Reading the interface of a minibinder against an EfeO-type cupredoxin-like protein

The starting design is a 70-residue minibinder whose three helices lie against a largely loop-built surface of its target, an EfeO-type cupredoxin-like domain-containing protein.

Target sequence: MIQKMLWIALAAIALLAGNALAQNSGTVTIALAARNSAFDRETITVPAGARVIIHFENRDRIPHNVSVYENGRAVKVIYYGRIINGLQDVQYEFTAPAQPGTHFFRCDLHPRGMIGDFVVE

Starting binder sequence: MEKYIKAFEDMYLAISEDMSREEAKKFLKYLSKKAQEYLKEQIAAGSNLTVDDFKQQLLKFHREFLRQNA

Folding the sequences together gives this model.
């Protein structure tokens, strides 16, 4: 009787710990929106090596995307986000760089005005 | 063909929003020529070009245009 109760308690603790670790340790979810050809934040910050989910909401009637590059020259790509039409949303998913650093994100259609920092720490 | 024309119009209008009127006119002329040539090549090759592939190619032409006018 006592042994069965201890086993049940240990299993419950393991479930809570596993669930908490899964929610807090490897995955970060970022909300990002576009309106008037501007993003609603200038900086995205994620842990190194994290599984990144960007929930991108396009509040404009024109197409936008989000792509992540090594820096502002936009030569070396970290992630290309697919183009979505106006008034749609998408979830982009990728693995963040393993090393800390300051990177760059933009809308590829509006490289002059729809930009920001993608910070890995 | 109609889906590619729609995609072209949507992408041109979106991209050109951050251009001056003069730059947008030059870009339209450039993009129209490059897109027409590309579509002719894809049809001749028997490619299964999706609308998304076409949009990605228009972004490549956009980058080329900006590089030439830097």
């Amino acid at each position: 009787m006592i042994q069965k109760m201890l086993w049940i308690a240990l299993a419950a603790i393991a479930l809570l710990a596993g669930n908490a670790l899964a929610q807090n340790s490897g995955t970060v979810t970022i909300a990002l929106a576009a309106r008037n050809s501007a993003f609603d934040r200038e900086t995205i910050t994620v842990p190194a090596g994290a599984r990144v989910i960007i929930h991108f909401e396009n509040r404009d009637r024109i197409p936008h995307n989000v792509s992540v590059y090594e820096n502002g020259r936009a030569v070396k790509v970290i992630y290309y986000g697919r183009i979505i039409n106006g008034l749609q949303d998408v979830q982009y998913e990728f693995t963040a760089p393993a090393q800390p650093g300051t990177h760059f994100f933009r809308c590829d259609l509006h490289p002059r005005g729809m930009i920001g920092d993608f910070v890995v720490e | 063909m109609e889906k590619y024309i729609k995609a072209f119009e949507d992408m041109y209008l979106a991209i050109s929003e951050d251009m001056s009127r003069e730059e947008a006119k030059k870009f339209l002329k450039y993009l129209s020529k490059k897109a027409q040539e590309y579509l002719k090549e894809q049809i001749a090759a028997g490619s299964n070009l999706t609308v998304d592939d076409f949009k990605q190619q228009l972004l490549k032409f956009h980058r080329e245009f900006l590089r030439q006018n830097a």

From the binder's first helix, Met11 rests on the target's Ile83 and Leu109, and Ile15 also meets Leu109. Binder Ala14 sits against target Ile62 and Pro63, with a hydrogen bond from its backbone to His110, while binder Glu17 hydrogen-bonds to target Ser37. The second helix supplies Glu23, which forms a salt bridge with target Arg112. From the third, Leu59 lies against target Ile83, Asp108 and Leu109, and His62 against target Pro111.

All the structures and binding effects here come from computation, and none has been measured. Edits are always to the binder, and each variant is built from and compared with the incumbent, the best design so far.

The first variant combines D10F, D52N and K55M, and it ranks far worse than the start. In the starting design, binder Asp10 grazes target Pro63, Lys55 grazes target Ile83 and Asn85, and Asp52 has no lasting contact. The variant cannot be placed reliably on the target, and the loss cannot be assigned to any one edit.

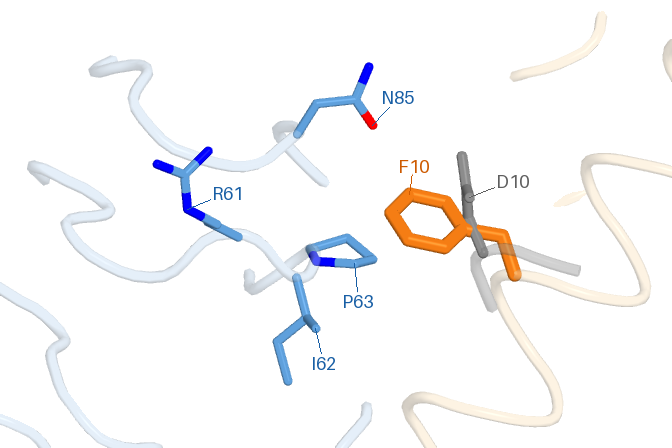
D10F is shown near target Arg61, Ile62, Pro63 and Asn85, with the old side chain gray, the new one orange and target residues blue. The close-ups each come from a single predicted structure, whose polar contacts are dashed; the discussion ignores those that don't recur across predictions.

D52N alone is predicted to impair binding severely. The new asparagine, on the third helix, only brushes target Arg82 and Ile83, so direct contacts do not explain the result. Since the edit keeps the shape but removes a negative charge, a longer-range attraction to Arg82 may have been lost.

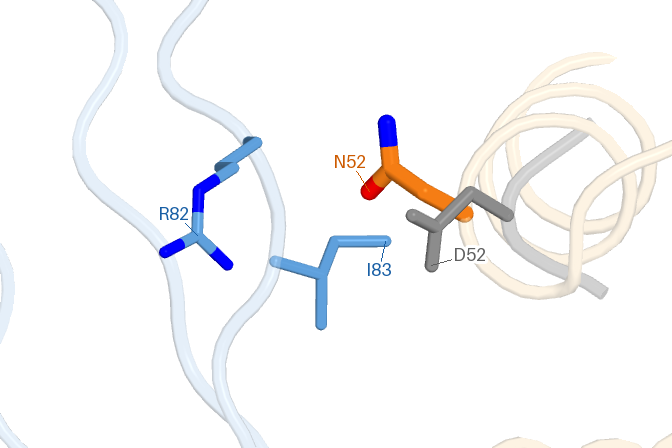
D52N is shown beside target Arg82 and Ile83.

With A14S, predicted affinity falls steeply. Serine keeps alanine's contacts and adds hydrogen bonds to target His110 and the backbone of Pro63, while binder Gln56 gains contact with target Tyr80. Extra hydrogen bonds need not be a net gain: a hydroxyl must shed water to enter a snug, partly nonpolar site, and that cost may dominate here.

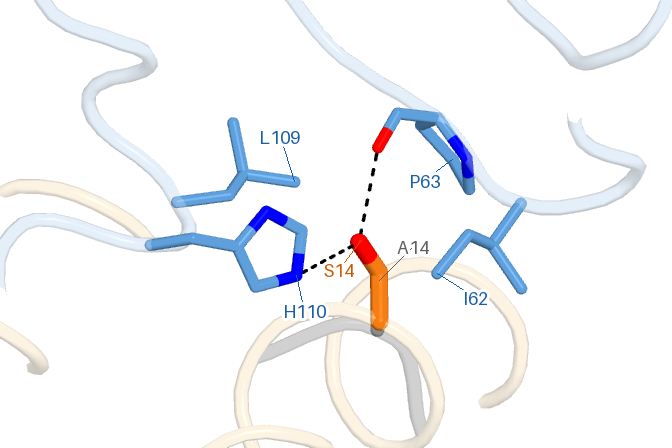
A14S is shown among target Ile62, Pro63, Leu109 and His110.

E17Q leaves predicted binding essentially unchanged. Glutamine gives up the glutamate's hydrogen bond to target Ser37 and leans on target Ile62 instead, apparently an even trade. The starting design remains the incumbent.

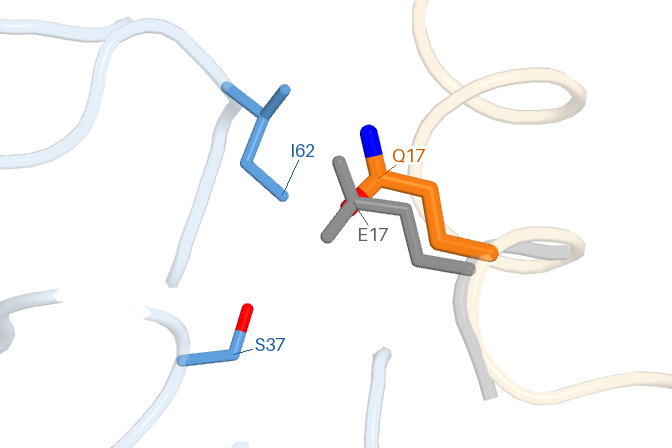
E17Q is shown with target Ser37 and Ile62.

The combination of E17D, Q56V and H62Q is computed to be highly unfavorable. It shortens the side chain that reaches target Ser37, replaces a glutamine skimming target Ile83, and removes the ring lying on target Pro111. No dependable complex emerges, so their separate effects are unknown.

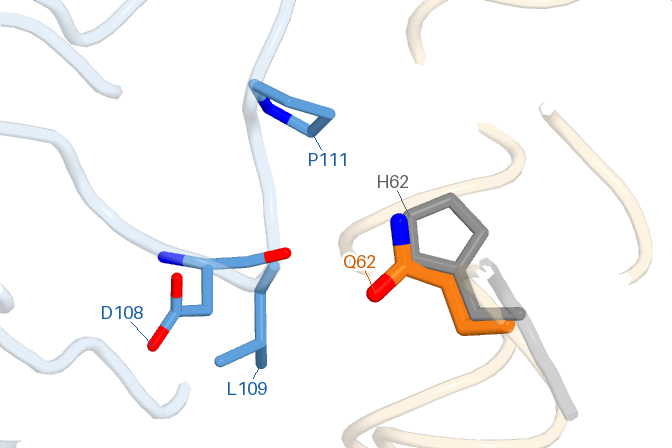
H62Q, laid onto the earlier design's pose, is shown near target Asp108, Leu109 and Pro111.

For H62Y, the predicted effect is positive. Histidine meets only target Pro111, whereas tyrosine also spreads over Asp108 and Leu109. The larger ring probably covers this loop more completely, and aromatic faces pair well with proline. Elsewhere, binder Glu17 settles against target His110, and binder Gln56 meets target Arg82 and hydrogen-bonds to the backbone of Ile83. This variant becomes the incumbent.

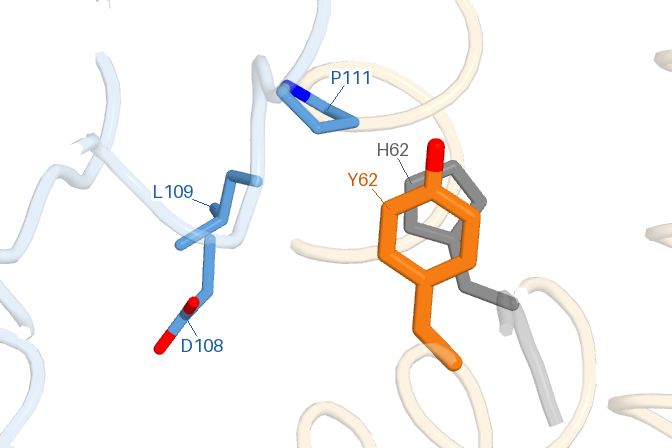
H62Y is shown against target Asp108, Leu109 and Pro111.

Next come M19W, D52Q and R63K, which together rank much worse. In the loop after the binder's first helix, tryptophan makes fuller contact with target Arg112 than methionine did, while Gln52 makes only glancing contacts. Binder Arg63 had rested on target Tyr80 and formed a salt bridge with Asp108; lysine loses both and sits near the like charge of target Arg106. The contacts just gained by binder Glu17 and Gln56 also disappear. The lost salt bridge is a plausible cause, but so is removing the charge at position 52.

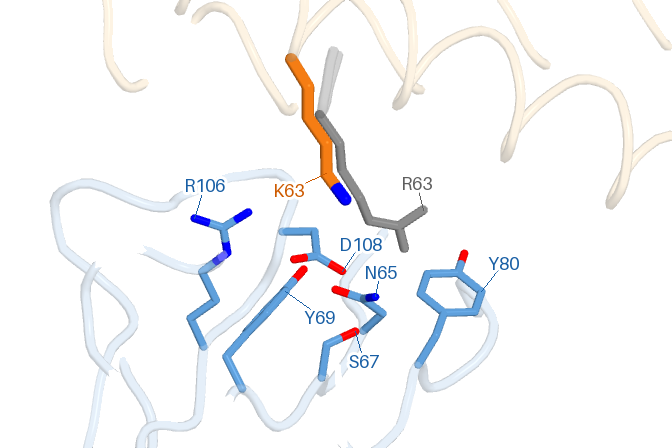
R63K is shown with nearby target residues including Tyr80, Arg106 and Asp108.

A14S, now made alongside Tyr62, has a strongly negative predicted effect. Alanine fits against target Ile62 and Pro63, but with serine the binder finds no convincing placement. The tyrosine evidently does not compensate for a hydroxyl here.

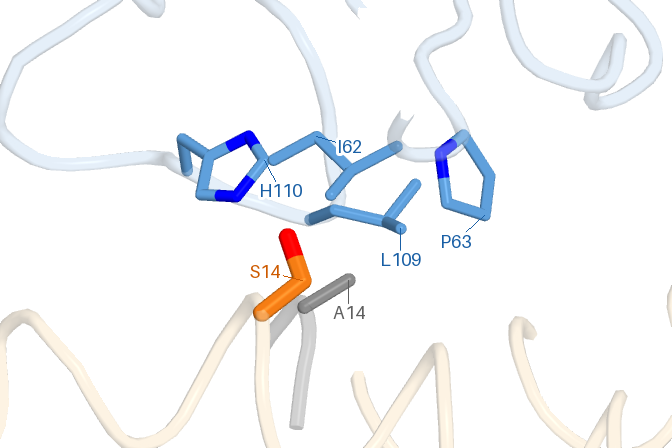
A14S, laid onto the earlier design's pose, is shown among target Ile62, Pro63, Leu109 and His110.

When E17Q, K25E and Y62H are made together, predicted affinity drops sharply. Binder His62 retreats to target Pro111 alone, Gln17 only skims target Ser37 and Ile62, and binder Gln56 loses its hold on target Arg82 and Ile83. Position 25, on the second helix, has no persistent contact with either charge. Undoing the tyrosine probably contributes, though the charge reversal may matter too.

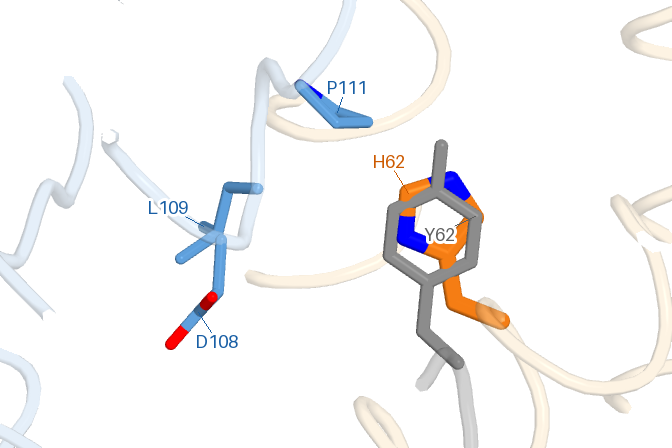
Y62H is shown beside target Asp108, Leu109 and Pro111.

E17Q by itself, with Tyr62 retained, is predicted to improve binding. Glutamine preserves the hydrogen bond to target Ser37 and the contact with His110, and adds a hydrogen bond to that histidine. An amide can donate as well as accept, which may suit this pair of partners. The same edit was neutral in the starting design, so its value depends on context. The incumbent now carries H62Y and E17Q.

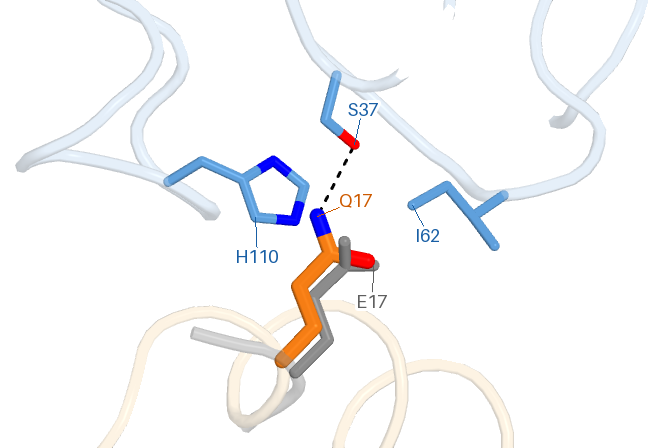
E17Q is shown with target Ser37, Ile62 and His110.

D10F on its own ranks worse. The aspartate has no steady partner in this incumbent, and phenylalanine does reach target Pro63. However, binder Met11 loses Pro63 and binder Ala14 loses target Ile62, suggesting that the bulky ring gains its contact at its neighbors' expense.

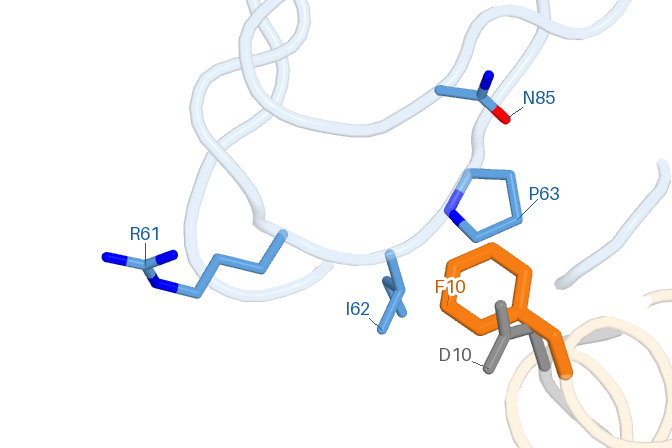
D10F is shown near target Arg61, Ile62, Pro63 and Asn85.

Applied to this incumbent, A14S is computed to be very unfavorable. Alanine's fit against target Ile62 and Pro63 gives way to an uncertain binding arrangement. The same result in three backgrounds points to a local preference for the small, nonpolar side chain.

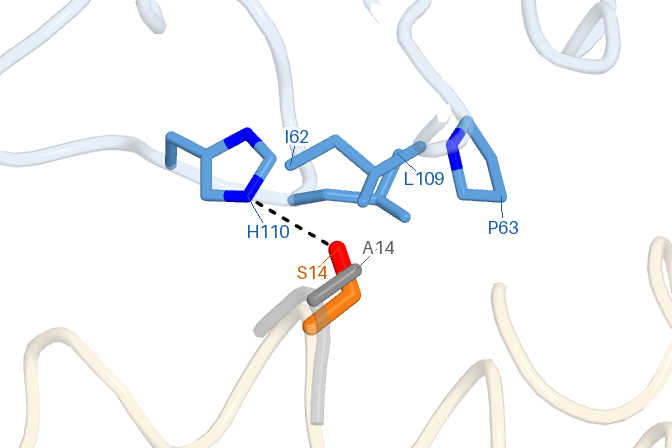
A14S is shown among target Ile62, Pro63, Leu109 and His110.

D52N in the same incumbent brings a large fall in predicted affinity. Asp52 only grazes target Arg82 and Ile83, yet without it no reliable complex is modelled. Every variant that neutralizes this position has fared badly, consistent with an electrostatic role, although an effect on the binder's own fold is also possible.

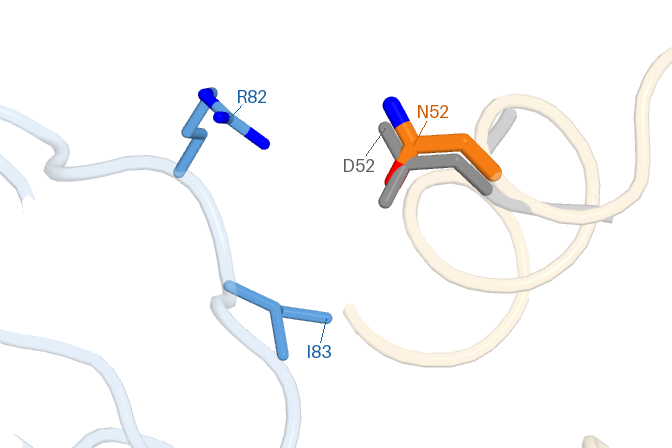
D52N, laid onto the earlier design's pose, is shown beside target Arg82 and Ile83.

The predicted effect of D18G is heavily negative. Binder Asp18, at the end of the first helix, hydrogen-bonds through its backbone to target Arg112, and the glycine variant has no well-defined placement. Glycine could make the same bond in principle, but it may loosen the helix end, and it removes a negative charge near that arginine.

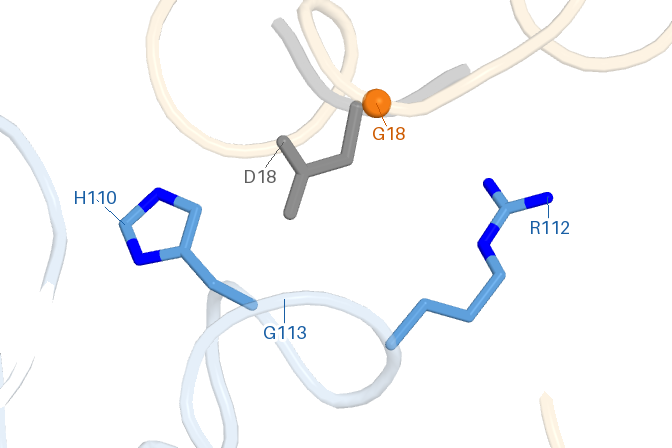
D18G, laid onto the earlier design's pose, is shown near target His110, Arg112 and Gly113.

With Q17M, Q36E and Q56E together, predicted affinity rises. Met17 exchanges the hydrogen bonds to target Ser37 and His110 for nonpolar contact with target Ile62, while binder Ala14 loses Ile62 and binder Met11 loses target Pro63. Position 36, on the second helix, stays clear of the target. Glu56 keeps the glutamine's contacts with target Arg82 and Ile83, including the bond to the Ile83 backbone, and brings a negative charge beside the arginine. Either the nonpolar contact or the added charges could help, but no edit is isolated. All three pass into the incumbent.

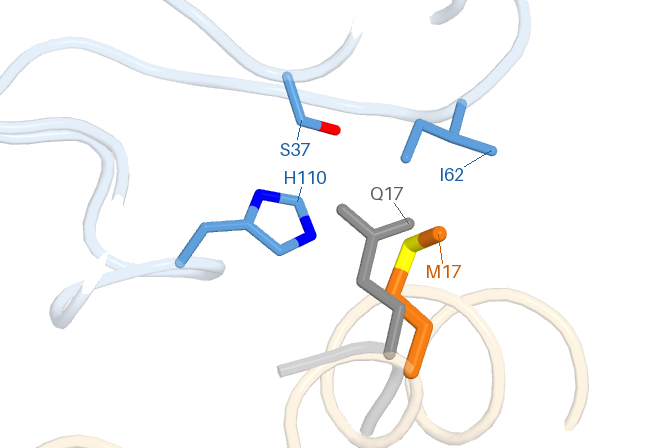
Q17M is shown with target Ser37, Ile62 and His110.

E56V is predicted to impair binding. The short, branched valine touches target Tyr80 but abandons Arg82 and Ile83, and its side chain cannot hydrogen-bond. Although binder Ala14 regains target Ile62, binder Tyr62 loses Asp108, and binder Arg63 loses Tyr80 and its salt bridge, ending up near target Arg106. A long polar side chain at 56 thus seems to help seat the third helix. Glu56 stays.

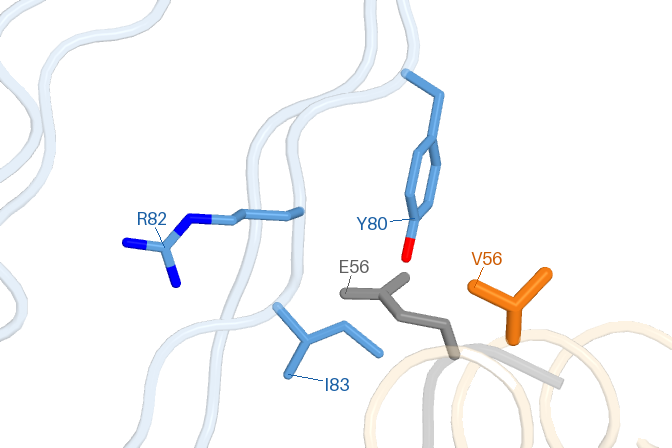
E56V is shown near target Tyr80, Arg82 and Ile83.

The best design overall carries E17M, Q36E, Q56E and H62Y relative to the start. It ranks far better than the starting design, and its interface is predicted with confidence.

Final binder sequence: MEKYIKAFEDMYLAISMDMSREEAKKFLKYLSKKAEEYLKEQIAAGSNLTVDDFKEQLLKFYREFLRQNA

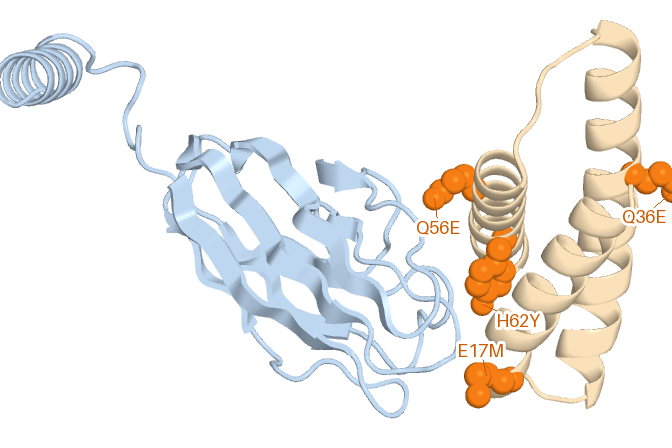
The whole final complex is shown with the target pale blue, the binder pale orange and the side chains that differ from the start as orange spheres.

For this target, the predictions favor a nonpolar center, with binder Met11, Ile15 and Leu59 covering target Ile83 and Leu109, though these positions were never varied. Beside them, binder position 14 suits alanine against target Pro63, and position 62 suits tyrosine across target Asp108, Leu109 and Pro111, the proline also meeting binder Leu66. Position 17 accepts glutamine bonded to target Ser37 and His110 or, among other edits, methionine against target Ile62.

Around that center, the predictions favor glutamate or glutamine at binder position 56 to reach the backbone of target Ile83, and the retention of binder Asp52 and Asp18 near target Arg82 and Arg112. The best design also pairs binder Arg63 with target Asp108, Glu23 with target Arg112, and Lys55 with target Asn85. The changes computed to be worth avoiding are serine at 14, phenylalanine at 10, glycine at 18, valine at 56 and loss of the negative charge at 52.